The target is 2'-deoxynucleoside 5'-phosphate N-hydrolase 1.

Target sequence: MKMIYMNIYIAHSTEFDYKKELYDLIRQSGFNLEHKFILPHENSDEKFSSKEFFKNGCDLVIAEISYASTGMGIELGWANMFDIPIVCIYKKGSVLSRSLEEVCGEMIEYDNDIENVINKLLVNF

Starting nanobody, numbered sequentially along its chain: QVQLQESGGGLVQAGGSLRLSCAASGSIFEFDTMGWYRQAPGKQREFVAISKGDFSLYAGSVKGRFTISRDNAKNTVYLQMNSLEPEDTAVYYCNVRVEEEKYWGQGTQVTVSA

This is the structural model for those sequences.
């Protein structure tokens, strides 16, 4: 059987319904079968040890950056210092911090379809 | 311990092609994460491409123009760079992560003239 390809951390603000708009979408997707997604708030209120994960196990960060978050910003700073590729996705019309532009290896605007954006990012041609 | 040596950089005109090589002096395996990064003068190092198993991911600025590949028999990672632009001018570094250790090459200069 196929091995899991990438260990992917999903960074995001808690200022939106991320369980419905992000987590459920990822868990119901086809790419959930090919990659290991780390969804830091999926099963616990406890703080996920993201810094240690970035040091030792993370292949990629996908960050939903539409909503400001101090915690997410700190995580992205850590991932950047560990040379973890960071792909940032954001809703059309969002006002984004200049600091995020310096840590995102790619920034992808989306309108209403996060699944399509993530699928295009993760599908090999 | 893994040591990496990049080669294949140089001067090329816009629109041209180069193939970078990264030879490893230790065993690298199909599921080790491999990557190419670049750093232009005065800028932070940025990822260019990563690969693990059959999966590859590219920075948006190089997607469709660059291809990462590997030859496990030769312990070598490649970056094929096509349709080069002056903005691709940088020192290119390869890296691998073997288990929980990252190894970096010394870098190779790529200069793309207008």
């Amino acid at each position: 059987m196929k091995m899991i390809y990438m260990n992917i951390y999903i960074a995001h603000s808690t200022e939106f319904d991320y369980k419905k708009e992000l987590y459920d979408l990822i868990r119901q997707s086809g790419f959930n079968l090919e990659h290991k997604f780390i969804l830091p708030h999926e099963n616990s209120d406890e703080k996920f040890s993201s810094k240690e994960f970035f040091k030792n196990g993370c292949d990629l960060v996908i960050a939903e950056i539409s909503y400001a978050s101090t915690g997410m910003g700190i995580e992205l700073g850590w991932a950047n210092m560990f040379d973890i590729p960071i792909v940032c996705i954001y809703k059309k019309g969002s006002v984004l911090s200049r600091s995020l532009e310096e840590v995102c290896g790619e920034m992808i605007e989306y309108d209403n379809d996060i699944e399509n954006v993530i699928n295009k990012l993760l599908v090999n041609f | 311990q893994v040591q990496l040596q990049e080669s294949g950089g140089g001067l090329v005109q816009a629109g041209g092609s180069l193939r970078l090589s990264c030879a490893a002096s230790g065993s690298i395996f199909e599921f080790d994460t491999m990557g190419w990064y670049r750093q232009a003068p005065g800028k932070q190092r940025e990822f260019v491409a990563i690969s693990k198993g059959d999966f590859s991911l590219y920075a948006g600025s190089v997607k469709g123009r660059f291809t990462i590949s590997r030859d496990n028999a030769k312990n070598t990672v490649y970056l094929q760079m096509n349709s080069l632009e002056p903005e691709d001018t940088a020192v290119y570094y390869c890296n691998v992560r073997v288990e929980e250790e990252k190894y970096w090459g010394q870098g190779t200069q790529v200069t793309v003239s207008a």

All structures and effects described here are computed predictions, and measured binding may differ.

The first candidate, T33S+L57R+Y58W, ranks far worse than the starting design and cannot be placed reliably on the target. In the starting binder, T33 of CDR1 hydrogen-bonds to target D59, L57 of CDR2 rests against target L60 and L121, and Y58 only grazes target E106. A charged arginine among leucines is a plausible cause, though the three mutations cannot be judged separately.

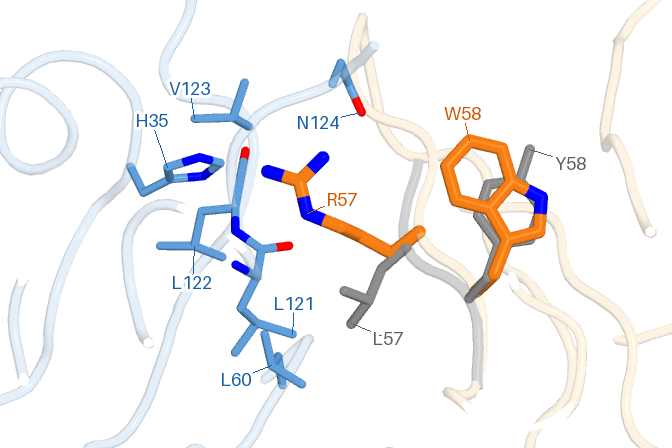
L57R and Y58W overlaid on the earlier pose near target L60, L121 and N124, with old side chains gray, new ones orange and target residues blue. Throughout, dashed lines are the polar contacts of just the one model drawn; the text counts only contacts that most of the models share.

D54T+S56T+V98K is predicted to improve binding. In CDR2, position 54 keeps its backbone hydrogen bond to target N124, while position 56 loses its own. Position 98 of CDR3 has no lasting contact as either valine or lysine. Binder K52, meanwhile, trades packing against target Y5 for packing against D59. These contacts offer no clear reason for the gain, and all three mutations pass into the running best.

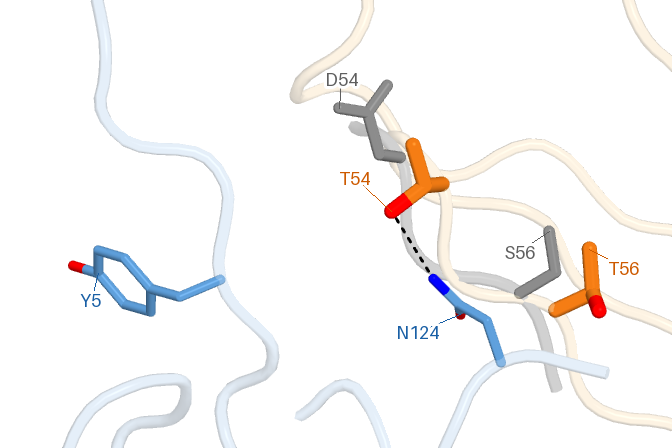
D54T and S56T with target Y5 and N124.

The CDR3 pair E101D+K102S ranks better still and is also carried forward. D101 brushes target N56, and S102 gives up the lysine's hydrogen bond to the backbone of target F82. Elsewhere, binder L57 gains packing against target F125, while binder F55 and R97 lose contacts with target L122 and C58, respectively. The new nonpolar contact may outweigh the losses, but neither mutation can be credited alone.

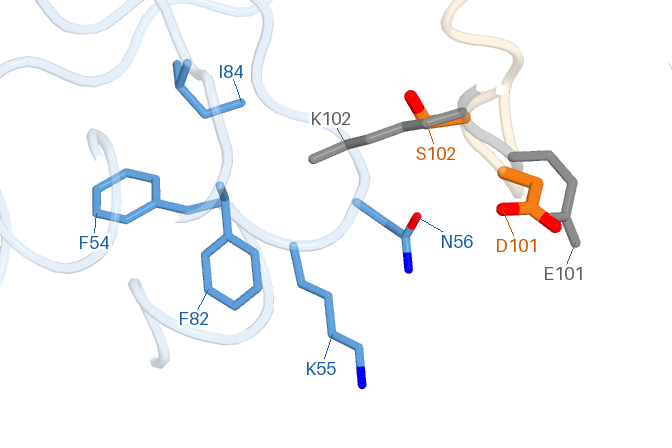
E101D and K102S near target K55, N56 and F82.

A59L+E100G is predicted to impair binding relative to the running best. Binder position 59, in CDR2, remains in light contact around target G105, as does position 100, in CDR3, around target N56. The neighboring binder G60 loses its main-chain hydrogen bond with G105, and L57 parts from target F125. Added packing by binder F31 and F47 apparently fails to compensate.

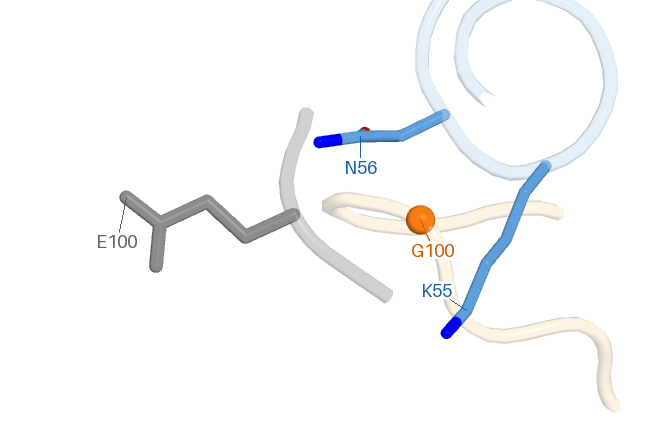
E100G beside target K55 and N56.

With G53E+F55I+R97D, predicted binding is greatly diminished, and no dependable complex emerges. In the running best, G53 lies close to target I4, F55 nestles against target M6, H35 and F125, and R97 hydrogen-bonds to the backbone of target D83. The candidate removes an aromatic ring and brings negative charge toward a surface bearing aspartates, and either change could be responsible.

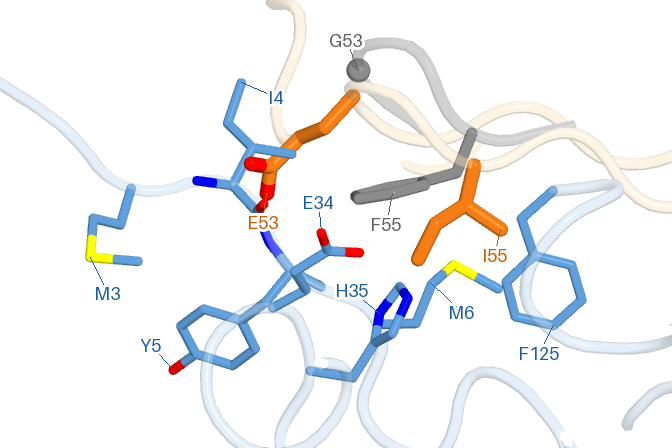
G53E and F55I overlaid on the earlier pose, with target I4, M6, H35 and F125.

T33V+A59L+E100G ranks worse than the running best. Valine resembles threonine in shape but lacks its hydroxyl, and the hydrogen bond to target D59 disappears. The binder shifts, with L59 now against target E106 and the G100 backbone bonded to target N56, while framework Y37 loses packing against target D83 and Q44 its bond to target N80. Since A59L+E100G fares similarly on its own, the cost of T33V is unclear.

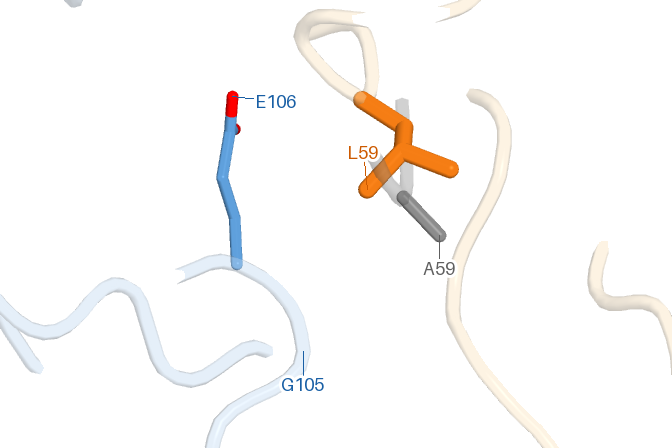
A59L beside target G105 and E106.

Y58W+A59L is predicted to impair binding severely. The original CDR2 side chains only skim target E106 and G105, yet enlarging both leaves the binder without a trustworthy placement. Earlier candidates with A59L still dock, so suspicion falls on the bulky tryptophan or on crowding between the two, although the contacts do not settle it.

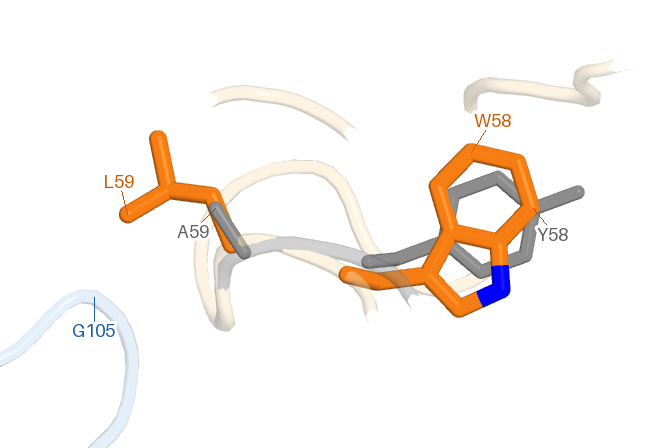
Y58W and A59L overlaid on the earlier pose near target G105.

The candidate F29S+A59L+E100G ranks far worse. The binder moves, none of the mutated residues holds a contact, and both the G60 bond to target G105 and the K63 salt bridge to target E106 are lost. Comparison with A59L+E100G points to F29S for the additional damage. Because F29 has no stable contact with the target, its ring may instead support the shape of CDR1.

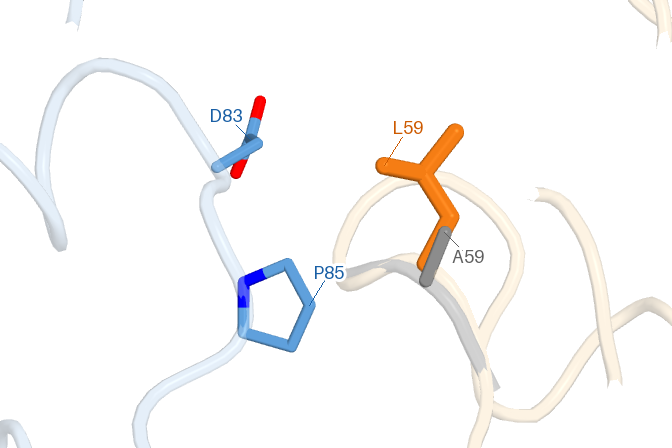
A59L with target D83 and P85, the earlier binder overlaid on the new pose.

I50M+L57K+E99Y is predicted to diminish binding sharply, and its position on the target is uncertain. In the running best, I50 of CDR2 lies against target P85, and L57 meets target L60, V87 and F125, whereas E99 of CDR3 scarcely reaches target N56. Burying a lysine in that hydrophobic patch would be costly, though the other mutations may contribute.

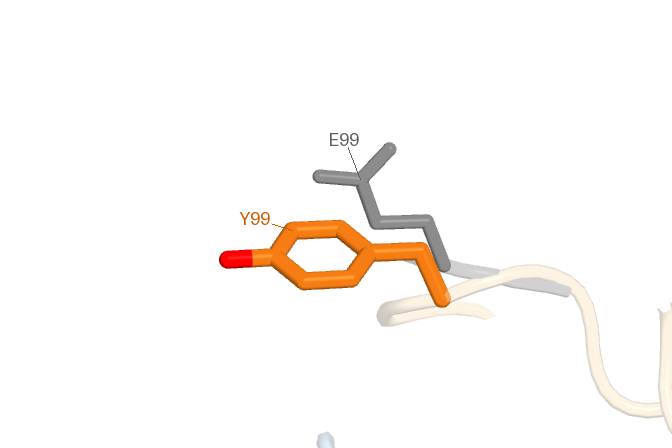
E99Y overlaid on the earlier pose, with no target residue near enough to be drawn.

For Y58E+E100T, the prediction is impaired binding. Both positions keep their glancing contacts, with target E106 and N56 respectively. Farther away, binder E30 loses packing against target I4, Q44 loses its bond to target N80, and F55 exchanges target H35 for L122. Repulsion between the new glutamate and E106 might disturb the fit, but its effect is not isolated.

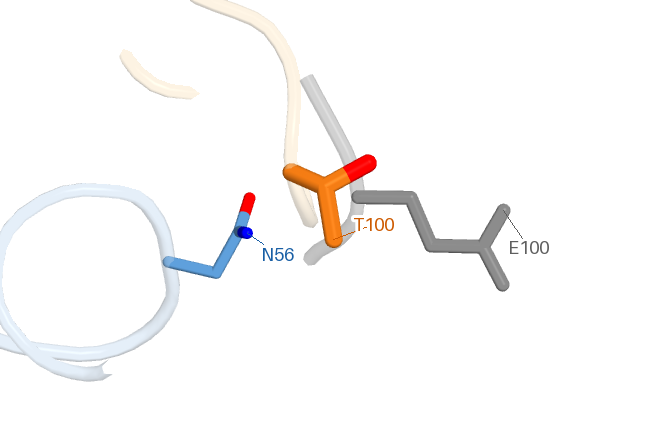
E100T beside target N56.

F31D+F55S ranks far worse than the running best. Binder F31 makes only a faint contact with target I4, but F55 covers target M6, H35 and F125. Neither polar replacement engages the target, and the binder shifts, losing its hydrogen bonds to target N80 and G105. Serine is probably too small and polar to stand in for the ring at 55.

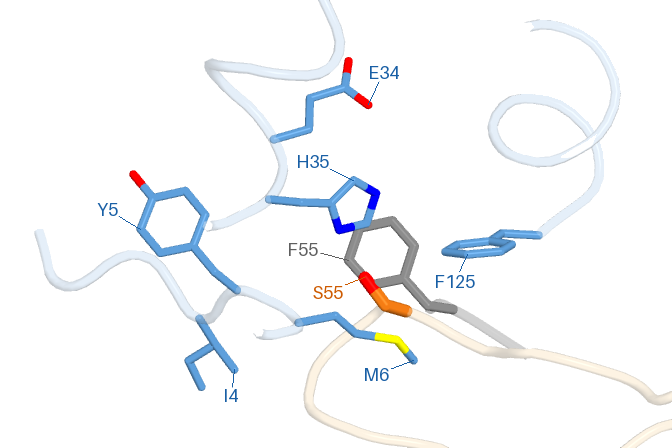
F55S with target M6, H35 and F125.

T33K+A59S is predicted to impair binding greatly. K33 still reaches target D59, packing against it and bonding to its backbone, but forms no salt bridge, and binder S59 just brushes target E106. In the altered pose, binder G60 and E100 gain contacts, while those with target I4, N80 and F125 made by E30, Q44 and L57 are lost. Lysine may be too long for position 33 despite its complementary charge.

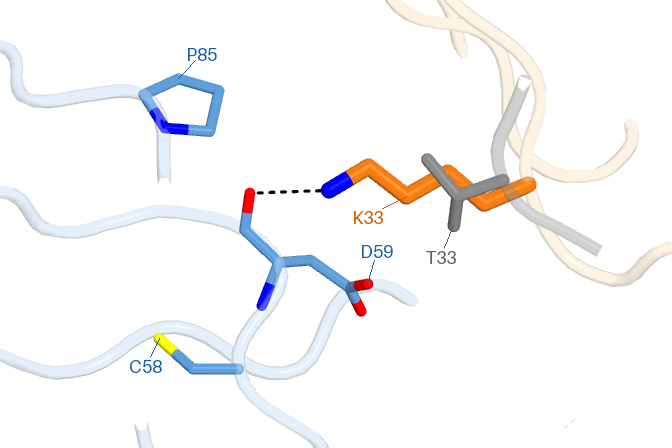
T33K with target C58, D59 and P85.

T33Q+K52R+F55P ranks far worse and yields no reliable complex. In the running best, K52 of CDR2 forms a salt bridge with target D59, bonds to the backbone of Y5 and packs against Y5, M6 and D59. Arginine keeps the charge, but its broad tip may not fit this arrangement. The candidate also lengthens residue 33 and swaps the F55 ring for a backbone-constraining proline, so several explanations remain open.

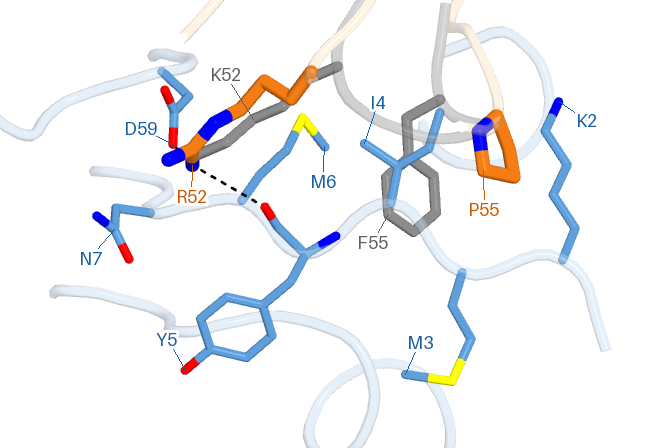
K52R and F55P with target Y5, M6 and D59.

With K52L+F55Y, binding is predicted to be much diminished, and the docking is uncertain. Leucine can supply neither the salt bridge to target D59 nor the hydrogen bond to target Y5. Tyrosine preserves the ring at 55 but adds a hydroxyl near target M6 and F125. The lost lysine seems the likelier cause, although even the conservative change may carry a cost.

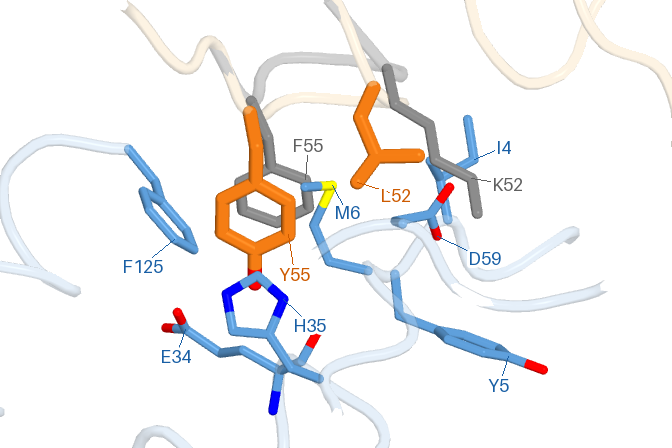
K52L and F55Y overlaid on the earlier pose, with target Y5, M6, D59 and F125.

T33L+K52H+L57R is predicted to impair binding heavily, leaving no credible pose. The binder loses the hydroxyl and the amine that address target D59, and histidine, shorter and mostly neutral, is a poor substitute for lysine. Arginine at 57 also brings charge toward target L60 and V87. Both the polar and the nonpolar parts of the site are probably mismatched.

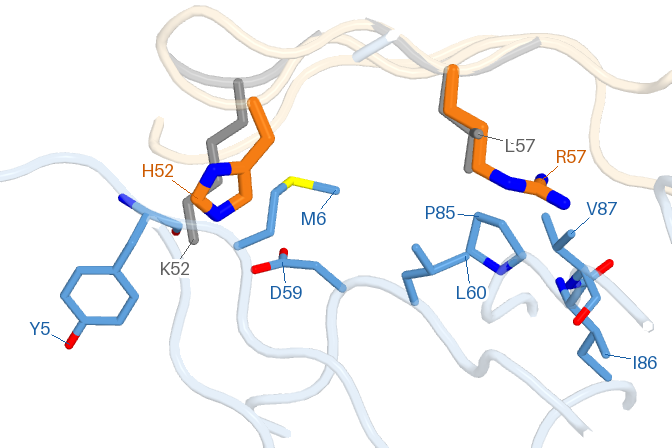
K52H and L57R overlaid on the earlier pose, with target Y5, D59, L60 and V87.

The pair K52F+E100R ranks far worse, with no well-defined placement. Binder E100 hardly touches target N56, and candidates with glycine or threonine there still dock. This suggests that the larger problem is at 52, where a rigid, uncharged ring cannot reproduce the lysine's polar bonds to target Y5 and D59.

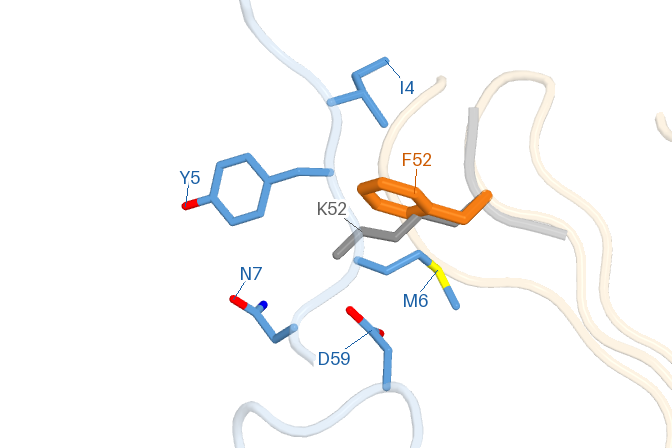
K52F overlaid on the earlier pose, with target Y5, M6 and D59.

I50L+L57V+R97I is expected to diminish binding greatly, and no convincing complex is found. The CDR2 mutations stay hydrophobic but change the shape presented to target P85 and shorten the reach toward target L60, V87 and F125. Isoleucine at 97 cannot make the arginine's bond to the backbone of target D83. Shape may matter as well as hydrophobicity, or the lost arginine may dominate.

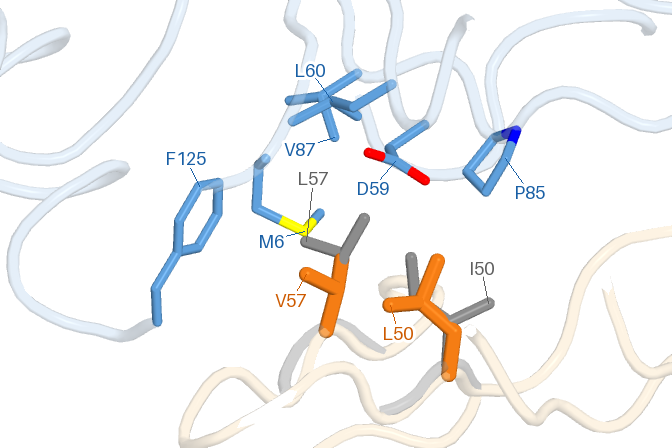
I50L and L57V overlaid on the earlier pose, with target L60, P85, V87 and F125.

T33D+A59S ranks far worse and cannot be docked with confidence. Aspartate puts a negative charge where binder T33 hydrogen-bonds to target D59, making repulsion a reasonable inference. A59S, near target G105, looks milder, but it occurs only in candidates that fare very poorly and cannot be cleared.

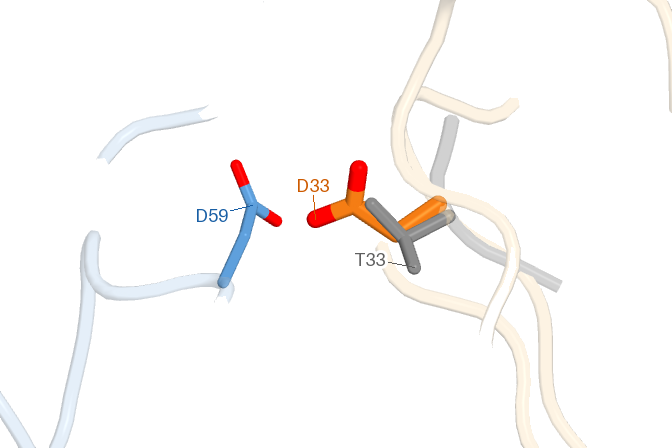
T33D overlaid on the earlier pose beside target D59.

For I50T+L57R+Y58L, binding is predicted to be severely impaired, and the pose is unresolved. Threonine offers target P85 less nonpolar surface, arginine confronts the patch of target L60, V87 and F125, and leucine removes the ring beside target E106. Every candidate with a positive charge at 57 ranks far worse, consistent with a hydrophobic requirement, though each carries other mutations too.

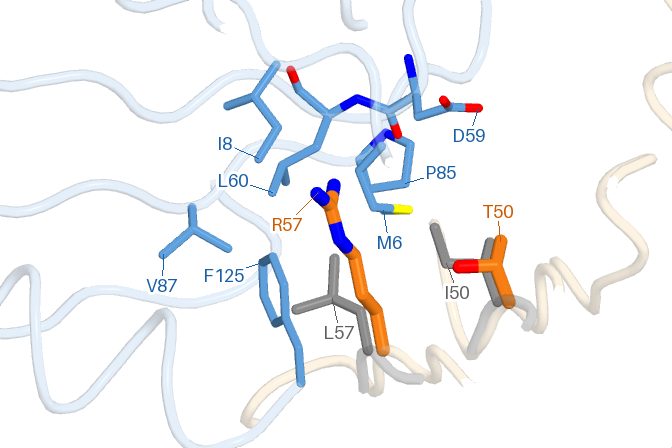
I50T and L57R overlaid on the earlier pose, with target L60, P85, V87 and F125.

The best design overall combines D54T+S56T+V98K with E101D+K102S. Together these mutations are predicted to boost binding greatly over the start, and the interface is modelled with confidence.

Final sequence: QVQLQESGGGLVQAGGSLRLSCAASGSIFEFDTMGWYRQAPGKQREFVAISKGTFTLYAGSVKGRFTISRDNAKNTVYLQMNSLEPEDTAVYYCNVRKEEDSYWGQGTQVTVSA

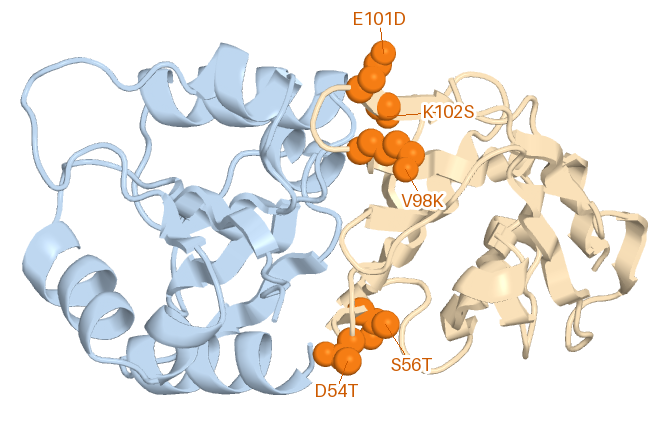
The whole final complex, with the target pale blue, the binder pale orange and side chains that differ from the start as orange spheres.

The predictions favor a binder that answers target D59 with a lysine at 52 and a small hydroxyl-bearing threonine at 33. Beside this polar center they favor well-fitted hydrophobic side chains: F55 against target M6, H35 and F125, L57 against target L60, V87 and F125, and F47 and I50 against target P85. Binder Y37, R45, R97 and W104 gather around target D83, while E30, Q44, G60 and K63 meet target I4, N80, G105 and E106, respectively. The roles of E30 and the framework residues rest on the modelled structure alone, since no candidate mutates them.

The predicted gains come from grouped changes at the margins, namely threonines at 54 and 56 and K98, D101 and S102 in CDR3, with the central side chains left intact. Although the evidence comes from combined mutations, the predictions argue against replacing K52 or F55, placing charge at 33 or positive charge at 57, and adding bulk at 58 and 59. They also favor keeping F29, which appears to matter even without a steady contact of its own.